User: The target is a carrier domain-containing protein from Streptomyces: MEAQEEIERWVLSVCEKIGLRAADVNADFFEAGGNSLAAMKIISQAEETFGEDALPPDDLFSRSTVREIAACILANSGRAPVTSES

The starting design is a 91-residue minibinder: MDIEELLKELLSGNGDPEDAQEILKEFIDEIEKIVDPDDEDEEEVFEGMKFFEKKFKKYKKSGNYNEKVLRILVRMIIELIIMFFEKKEKQ

The two are predicted to dock like this:
């Protein structure tokens, strides 16, 4: 199973629920209409689903495409200091 | 005091983010007193302020953070404060 692709689908679904125009994994969160409120929503949803600090705010601003957001979540959910690996 | 000018100063990002957050906490406390519980948009924006304020405190407490994240959190809170007052004006 490709965990990256699964998280990418999750990110796209969150973007849709908050009203962003993200057509595919190349879409940029902020170009799709993301702002500070949308950022709060996706960061909080990521923490609820994948664990605390799954999507750090500075990572979202630095790597903001759907693909990059998913990669960030995947990397952080696999870290030993973040609890979600087991 | 000119609130808009103060917020622009904080957005410059040249100051200490801890000092900026102390000022922003006072704004958040005052905004809590005037948020309209029947206005879903105002509630969401206020929730965002509290969310990022909580994360700021958490990163500071842990001591394990990129300094840039604190500046991003300050910026996020400021943008939400501005958004809140824009929504108040439409009332």
């Amino acid at each position: 199973m490709e965990a990256q692709e699964e998280i990418e689908r999750w990110v796209l679904s969150v973007c849709e629920k908050i009203g962003l125009r993200a057509a595919d994994v190349n879409a940029d969160f902020f170009e799709a209409g993301g702002n500070s409120l949308a950022a709060m929503k996706i960061i909080s949803q990521a923490e609820e689903t994948f664990g605390e600090d799954a999507l750090p705010p500075d990572d979202l601003f630095s790597r903001s495409t759907v693909r990059e957001i998913a990669a960030c979540i995947l990397a952080n959910s696999g870290r030993a200091p973040v609890t979600s690996e087991s | 005091m000119d609130i808009e000018e103060l917020l622009k100063e904080l957005l410059s990002g040249n100051g200490d983010p801890e000092d900026a957050q102390e000022i922003l906490k006072e704004f958040i406390d005052e905004i809590e007193k005037i948020v309209d519980p029947d206005d879903e948009d105002e509630e969401e924006v206020f929730e965002g302020m509290k969310f990022f304020e909580k994360k700021f405190k958490k990163y500071k407490k842990s001591g394990n953070y990129n300094e840039k994240v604190l500046r991003i959190l300050v910026r996020m809170i400021i943008e939400l404060i501005i958004m809140f007052f824009e929504k108040k004006e439409k009332q």

How does it sit?

Advisor: It binds through helices 3 and 4 in the model. Binder F51, F52 and M76 cover target A39, M40, I43 and F61, while V69, I72 and L73 surround target P57. At the rim, binder E44, K55 and K58 form salt bridges with target K41, E47 and E52, respectively. All structures and outcomes here are computed, not measured.

User: What happens with I72L, E79L and L80Y?

Advisor: Predicted affinity is much lower. Originally, I72 meets target P57, D58 and F61, E79 hydrogen-bonds to target S36, and L80 rests against target S36 and L37. The mutant has no reliable pose, so the cause stays open.

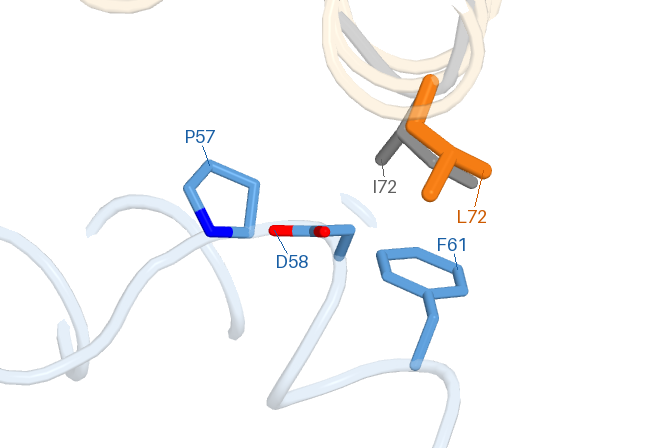
I72L overlaid on the earlier pose near target P57, D58 and F61, with the old side chain gray, the new orange and the target blue. Dashes in these pictures mark polar contacts in a single prediction; some don't hold up in repeat predictions, and the text doesn't count them.

User: And K50L with E79D?

Advisor: Predicted affinity is about the same. Neither residue at binder position 50 engages the target steadily, and the shorter D79 still hydrogen-bonds to target S36.

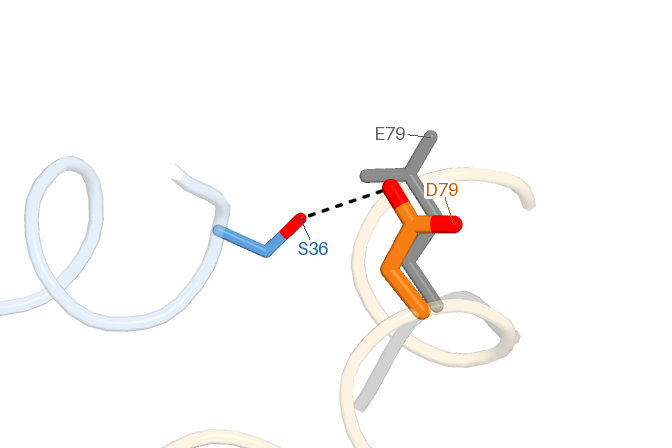
E79D beside target S36.

User: What about K55A and L80M?

Advisor: This mutant has lower predicted affinity. M80 keeps leucine's contacts, but A55 reaches neither target E47 nor P57. Binder Y59 also releases target D53, which pairs with K58 instead. Losing the long, charged lysine is the likelier cause.

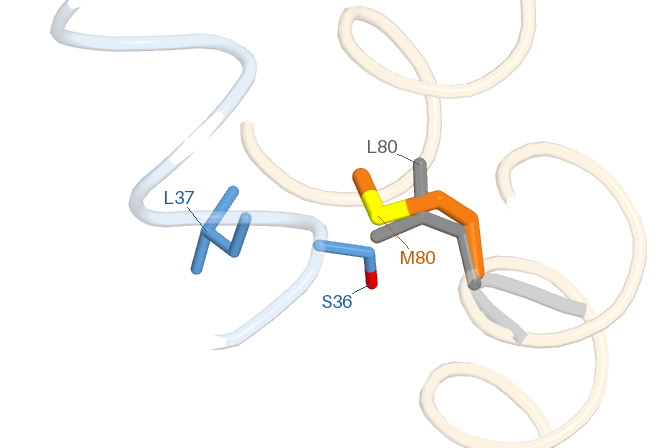
L80M beside target S36 and L37.

User: How do M76F and K87H fare?

Advisor: Predicted affinity is higher, making this the best design so far, and both substitutions carry forward. F76 keeps methionine's contacts with target S36 and F61 and adds A39 and P57. Position 87 has no steady contact either way, so the gain probably comes from the ring filling a largely nonpolar space.

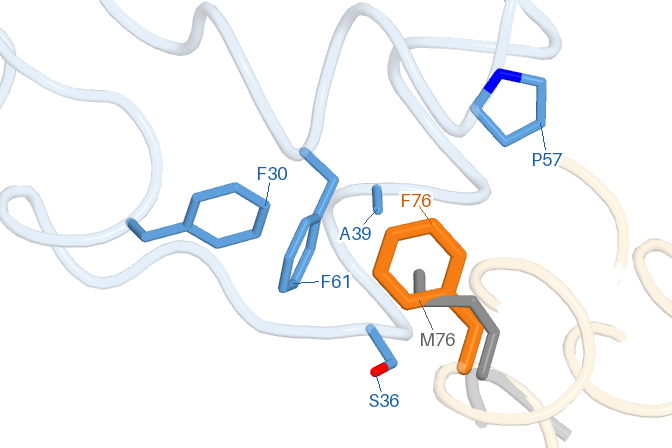
M76F among target F30, S36, A39, P57 and F61.

User: On that design, what do E44D, G48E and R75H do?

Advisor: They leave predicted affinity much lower. The shorter D44 loses target L37 and the salt bridge to K41, and H75 loses target F61. Where glycine grazed target M40, E48 hydrogen-bonds to target S44, but binder F51 comes off M40 and F52 off A39. A long, charged side chain may disturb this hydrophobic patch.

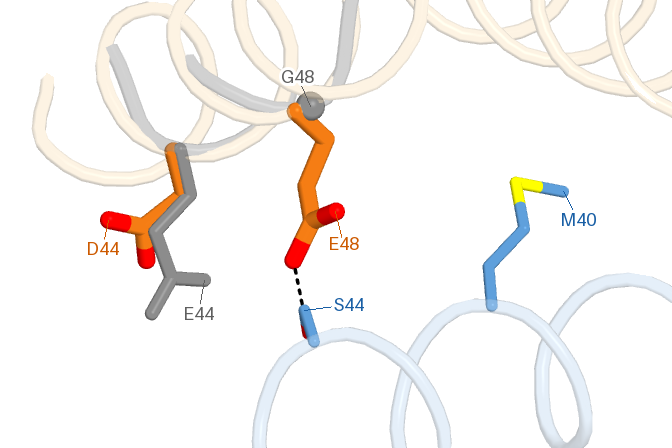
E44D and G48E with target M40 and S44, the old binder overlaid on the new pose.

User: What about Y59R, L80Y and M83L?

Advisor: Predicted affinity is far lower, and no dependable pose emerges. Beforehand, Y59 hydrogen-bonds to target D53 and touches P57, while L80 and M83 lie by target L37. L80Y appears in both mutants lacking a pose, so tyrosine may be too bulky there, though it is never tested alone.

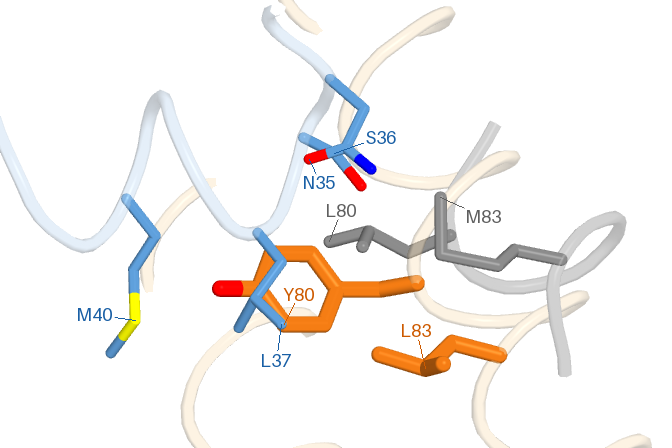
L80Y and M83L with target N35, S36, L37 and M40.

User: And K58R, I72V and L80A?

Advisor: There is little change in predicted affinity. R58 keeps the salt bridge to target E52, and V72, branched like isoleucine, still meets target P57, D58 and F61. A80 only brushes target S36, although new contacts from binder F76 to target F30 and the S36 backbone may compensate.

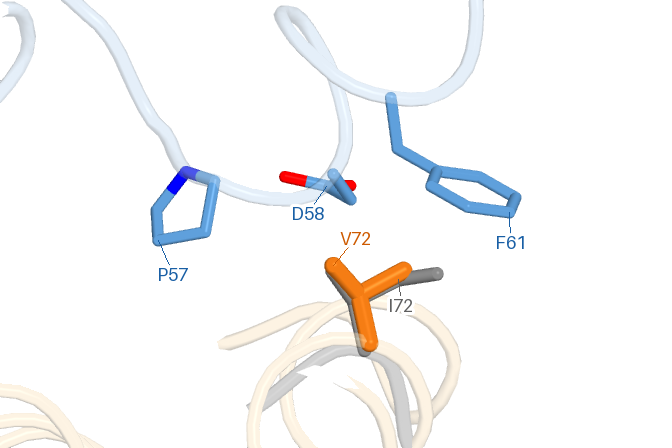
I72V against target P57, D58 and F61.

User: What comes of G48A, N66S and K68Y?

Advisor: Predicted affinity is higher, and all three carry forward in the best design so far. Alanine's methyl group settles against target M40, which glycine only grazed. Y68 preserves lysine's hydrogen bond to target S62 and also lies against D58. Loop residue S66, like the asparagine, hardly reaches target D58. Either added contact could explain the gain.

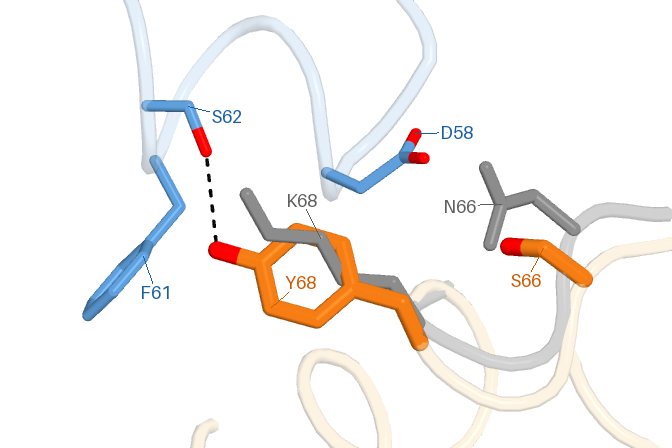
K68Y and N66S near target D58, F61 and S62.

User: How about E47K and K58R in that binder?

Advisor: Predicted affinity is essentially unchanged. Binder position 47 makes no lasting contact with either charge, and arginine at 58 supplies the same positive partner for target E52 as lysine.

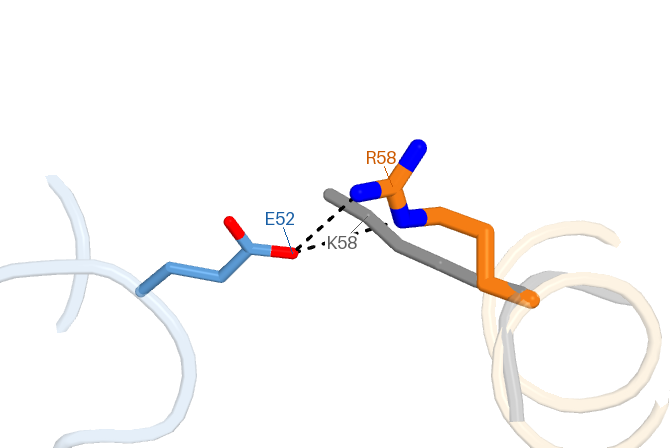
K58R beside target E52.

User: And R75K, E79D and K90N?

Advisor: The mutant is about level in predicted affinity. K75 lies against target F61 as arginine does, D79 retains the hydrogen bond to target S36, and position 90 stays out of the interface.

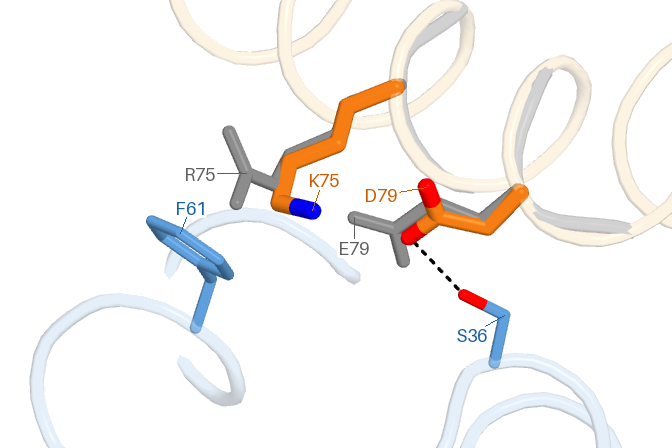
R75K and E79D with target S36 and F61.

User: What do K55I, I72R and L73F do?

Advisor: Predicted affinity is much lower. I55 and F73 still touch target P57, but the salt bridge to target E47 is gone. R72 keeps only target F61, losing P57 and D58, and binder Y59 loses its hydrogen bond to target D53. Arginine probably fits poorly where a compact nonpolar residue sat.

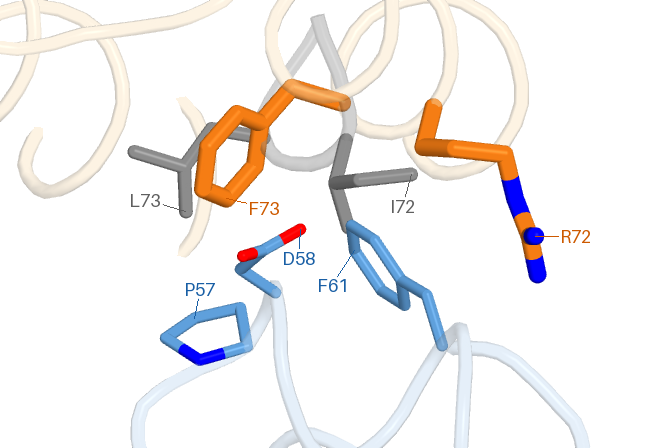
I72R and L73F near target P57, D58 and F61.

User: What about F51K, K55Y and L73M?

Advisor: Together they give far lower predicted affinity. K51 gains a hydrogen bond to target S44 and takes over the salt bridge to target E47, but loses phenylalanine's contact with I43. Y55 and M73 still meet target P57, while binder K58 and Y59 lose their polar links. The new bonds apparently cannot replace what is lost.

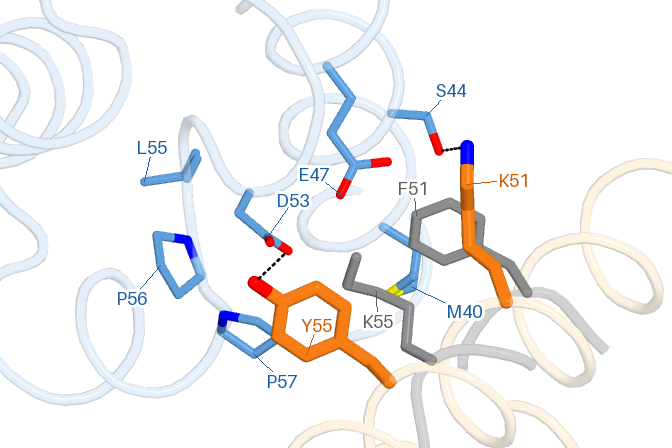
K55Y and F51K with target M40, S44, E47, D53 and P57.

User: And A48F with F51H?

Advisor: Predicted affinity is much lower. F48 spreads from target M40 to K41 and S44, but H51 trades target M40, I43 and S44 for a hydrogen bond to E47. Binder F52 also leaves target A39. Bulk at 48, polarity at 51, or both may unsettle helix 3.

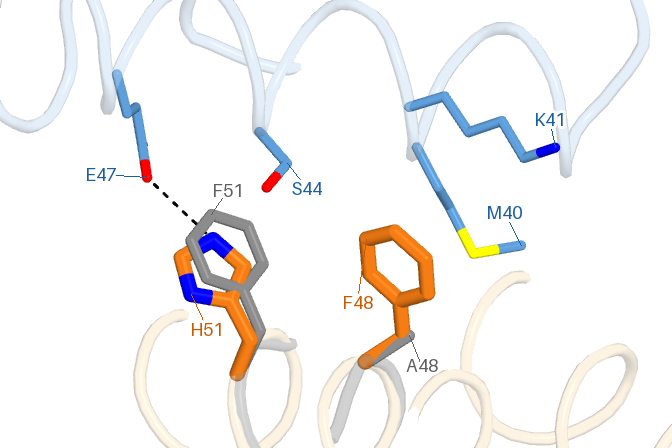
A48F and F51H with target M40, K41, S44 and E47, the old binder overlaid on the new pose.

User: How do F52T, F76Y and L80I fare?

Advisor: This mutant's predicted affinity is far lower. Y76 and I80 keep their predecessors' contacts and add target M40, but the small T52 loses target A39, and binder A48 comes off M40. Removing the ring at 52 may leave a gap, and tyrosine's hydroxyl may not suit the nonpolar surroundings.

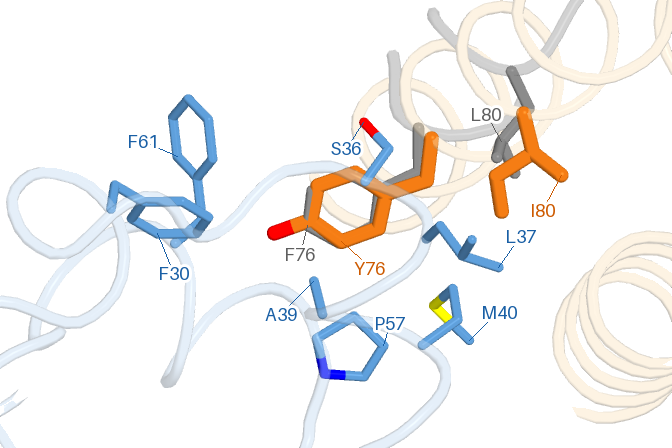
F76Y and L80I among target S36, L37, A39, M40 and F61.

User: What about F52E, K55M and I72E?

Advisor: They give much lower predicted affinity. Binder E52 keeps target M40 but loses A39, M55 touches target P57 but cannot pair with E47, and E72 retains only target F61. Burying carboxylates is costly, and E72 may also be repelled by target D58.

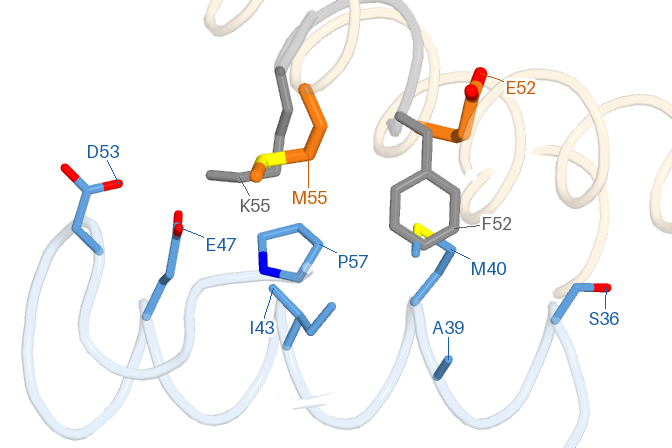
F52E and K55M with target A39, M40, I43, E47 and P57.

User: And R75Y with E79R?

Advisor: Predicted affinity holds about steady. Y75 takes arginine's place against target F61, while R79 gives up the hydrogen bond and merely skims target S36. That bond therefore looks dispensable.

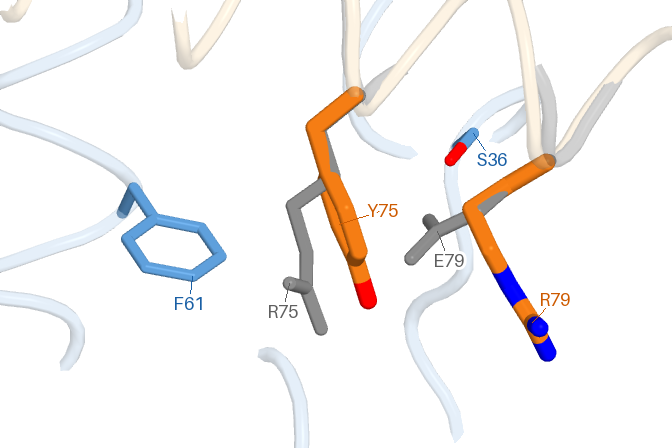
R75Y and E79R with target S36 and F61.

User: What happens with E4I, A48L and M83L?

Advisor: Predicted affinity is lower. Position 4 has no steady contact, and L83 meets target L37 instead of N35. L48 swaps alanine's close fit on target M40 for several glancing contacts, while binder F51 loses target M40 and I43, and F52 loses A39. As with glutamate and phenylalanine, a larger residue at 48 seems to displace its aromatic neighbors.

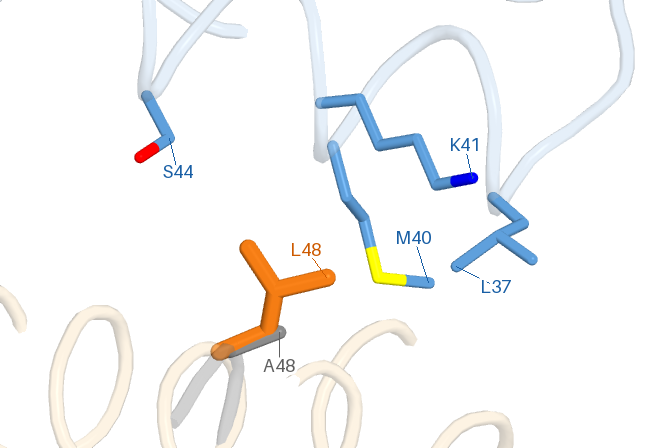
A48L with target L37, M40, K41 and S44, the old binder overlaid on the new pose.

User: Which design is best overall, and what does this target want?

Advisor: The best carries G48A, N66S, K68Y, M76F and K87H, with a confidently modelled interface and higher predicted affinity than the start: MDIEELLKELLSGNGDPEDAQEILKEFIDEIEKIVDPDDEDEEEVFEAMKFFEKKFKKYKKSGNYSEYVLRILVRFIIELIIMFFEHKEKQ

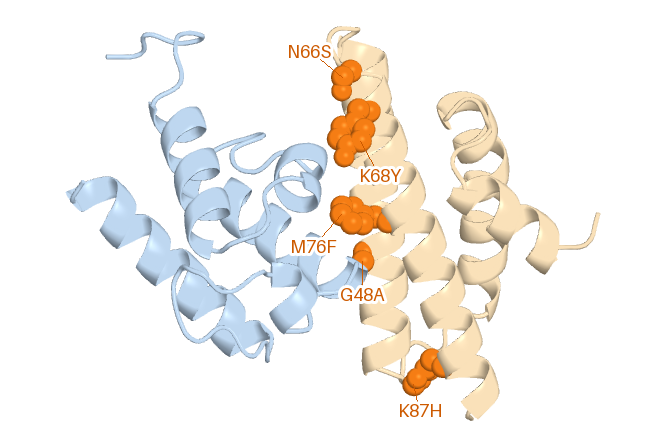
The final complex, with the target pale blue, the binder pale orange and side chains that differ from the start as orange spheres.

The predictions favor a hydrophobic center: phenylalanines at binder positions 51, 52 and 76 over target A39, M40, I43 and F61, a small alanine at 48, and isoleucine or valine at 72 beside target P57. At the rim, they favor binder E44 facing target K41, K55 facing E47, lysine or arginine at 58 facing E52, and tyrosines at 59 and 68 hydrogen-bonding to D53 and S62. Binder positions 75 and 79 tolerate several side chains.

Because substitutions come in groups, individual effects remain inferences, but the predictions argue against large residues at 48, tyrosine at 80, removing the lysine at 55, and polar or charged residues at 51, 52 and 72.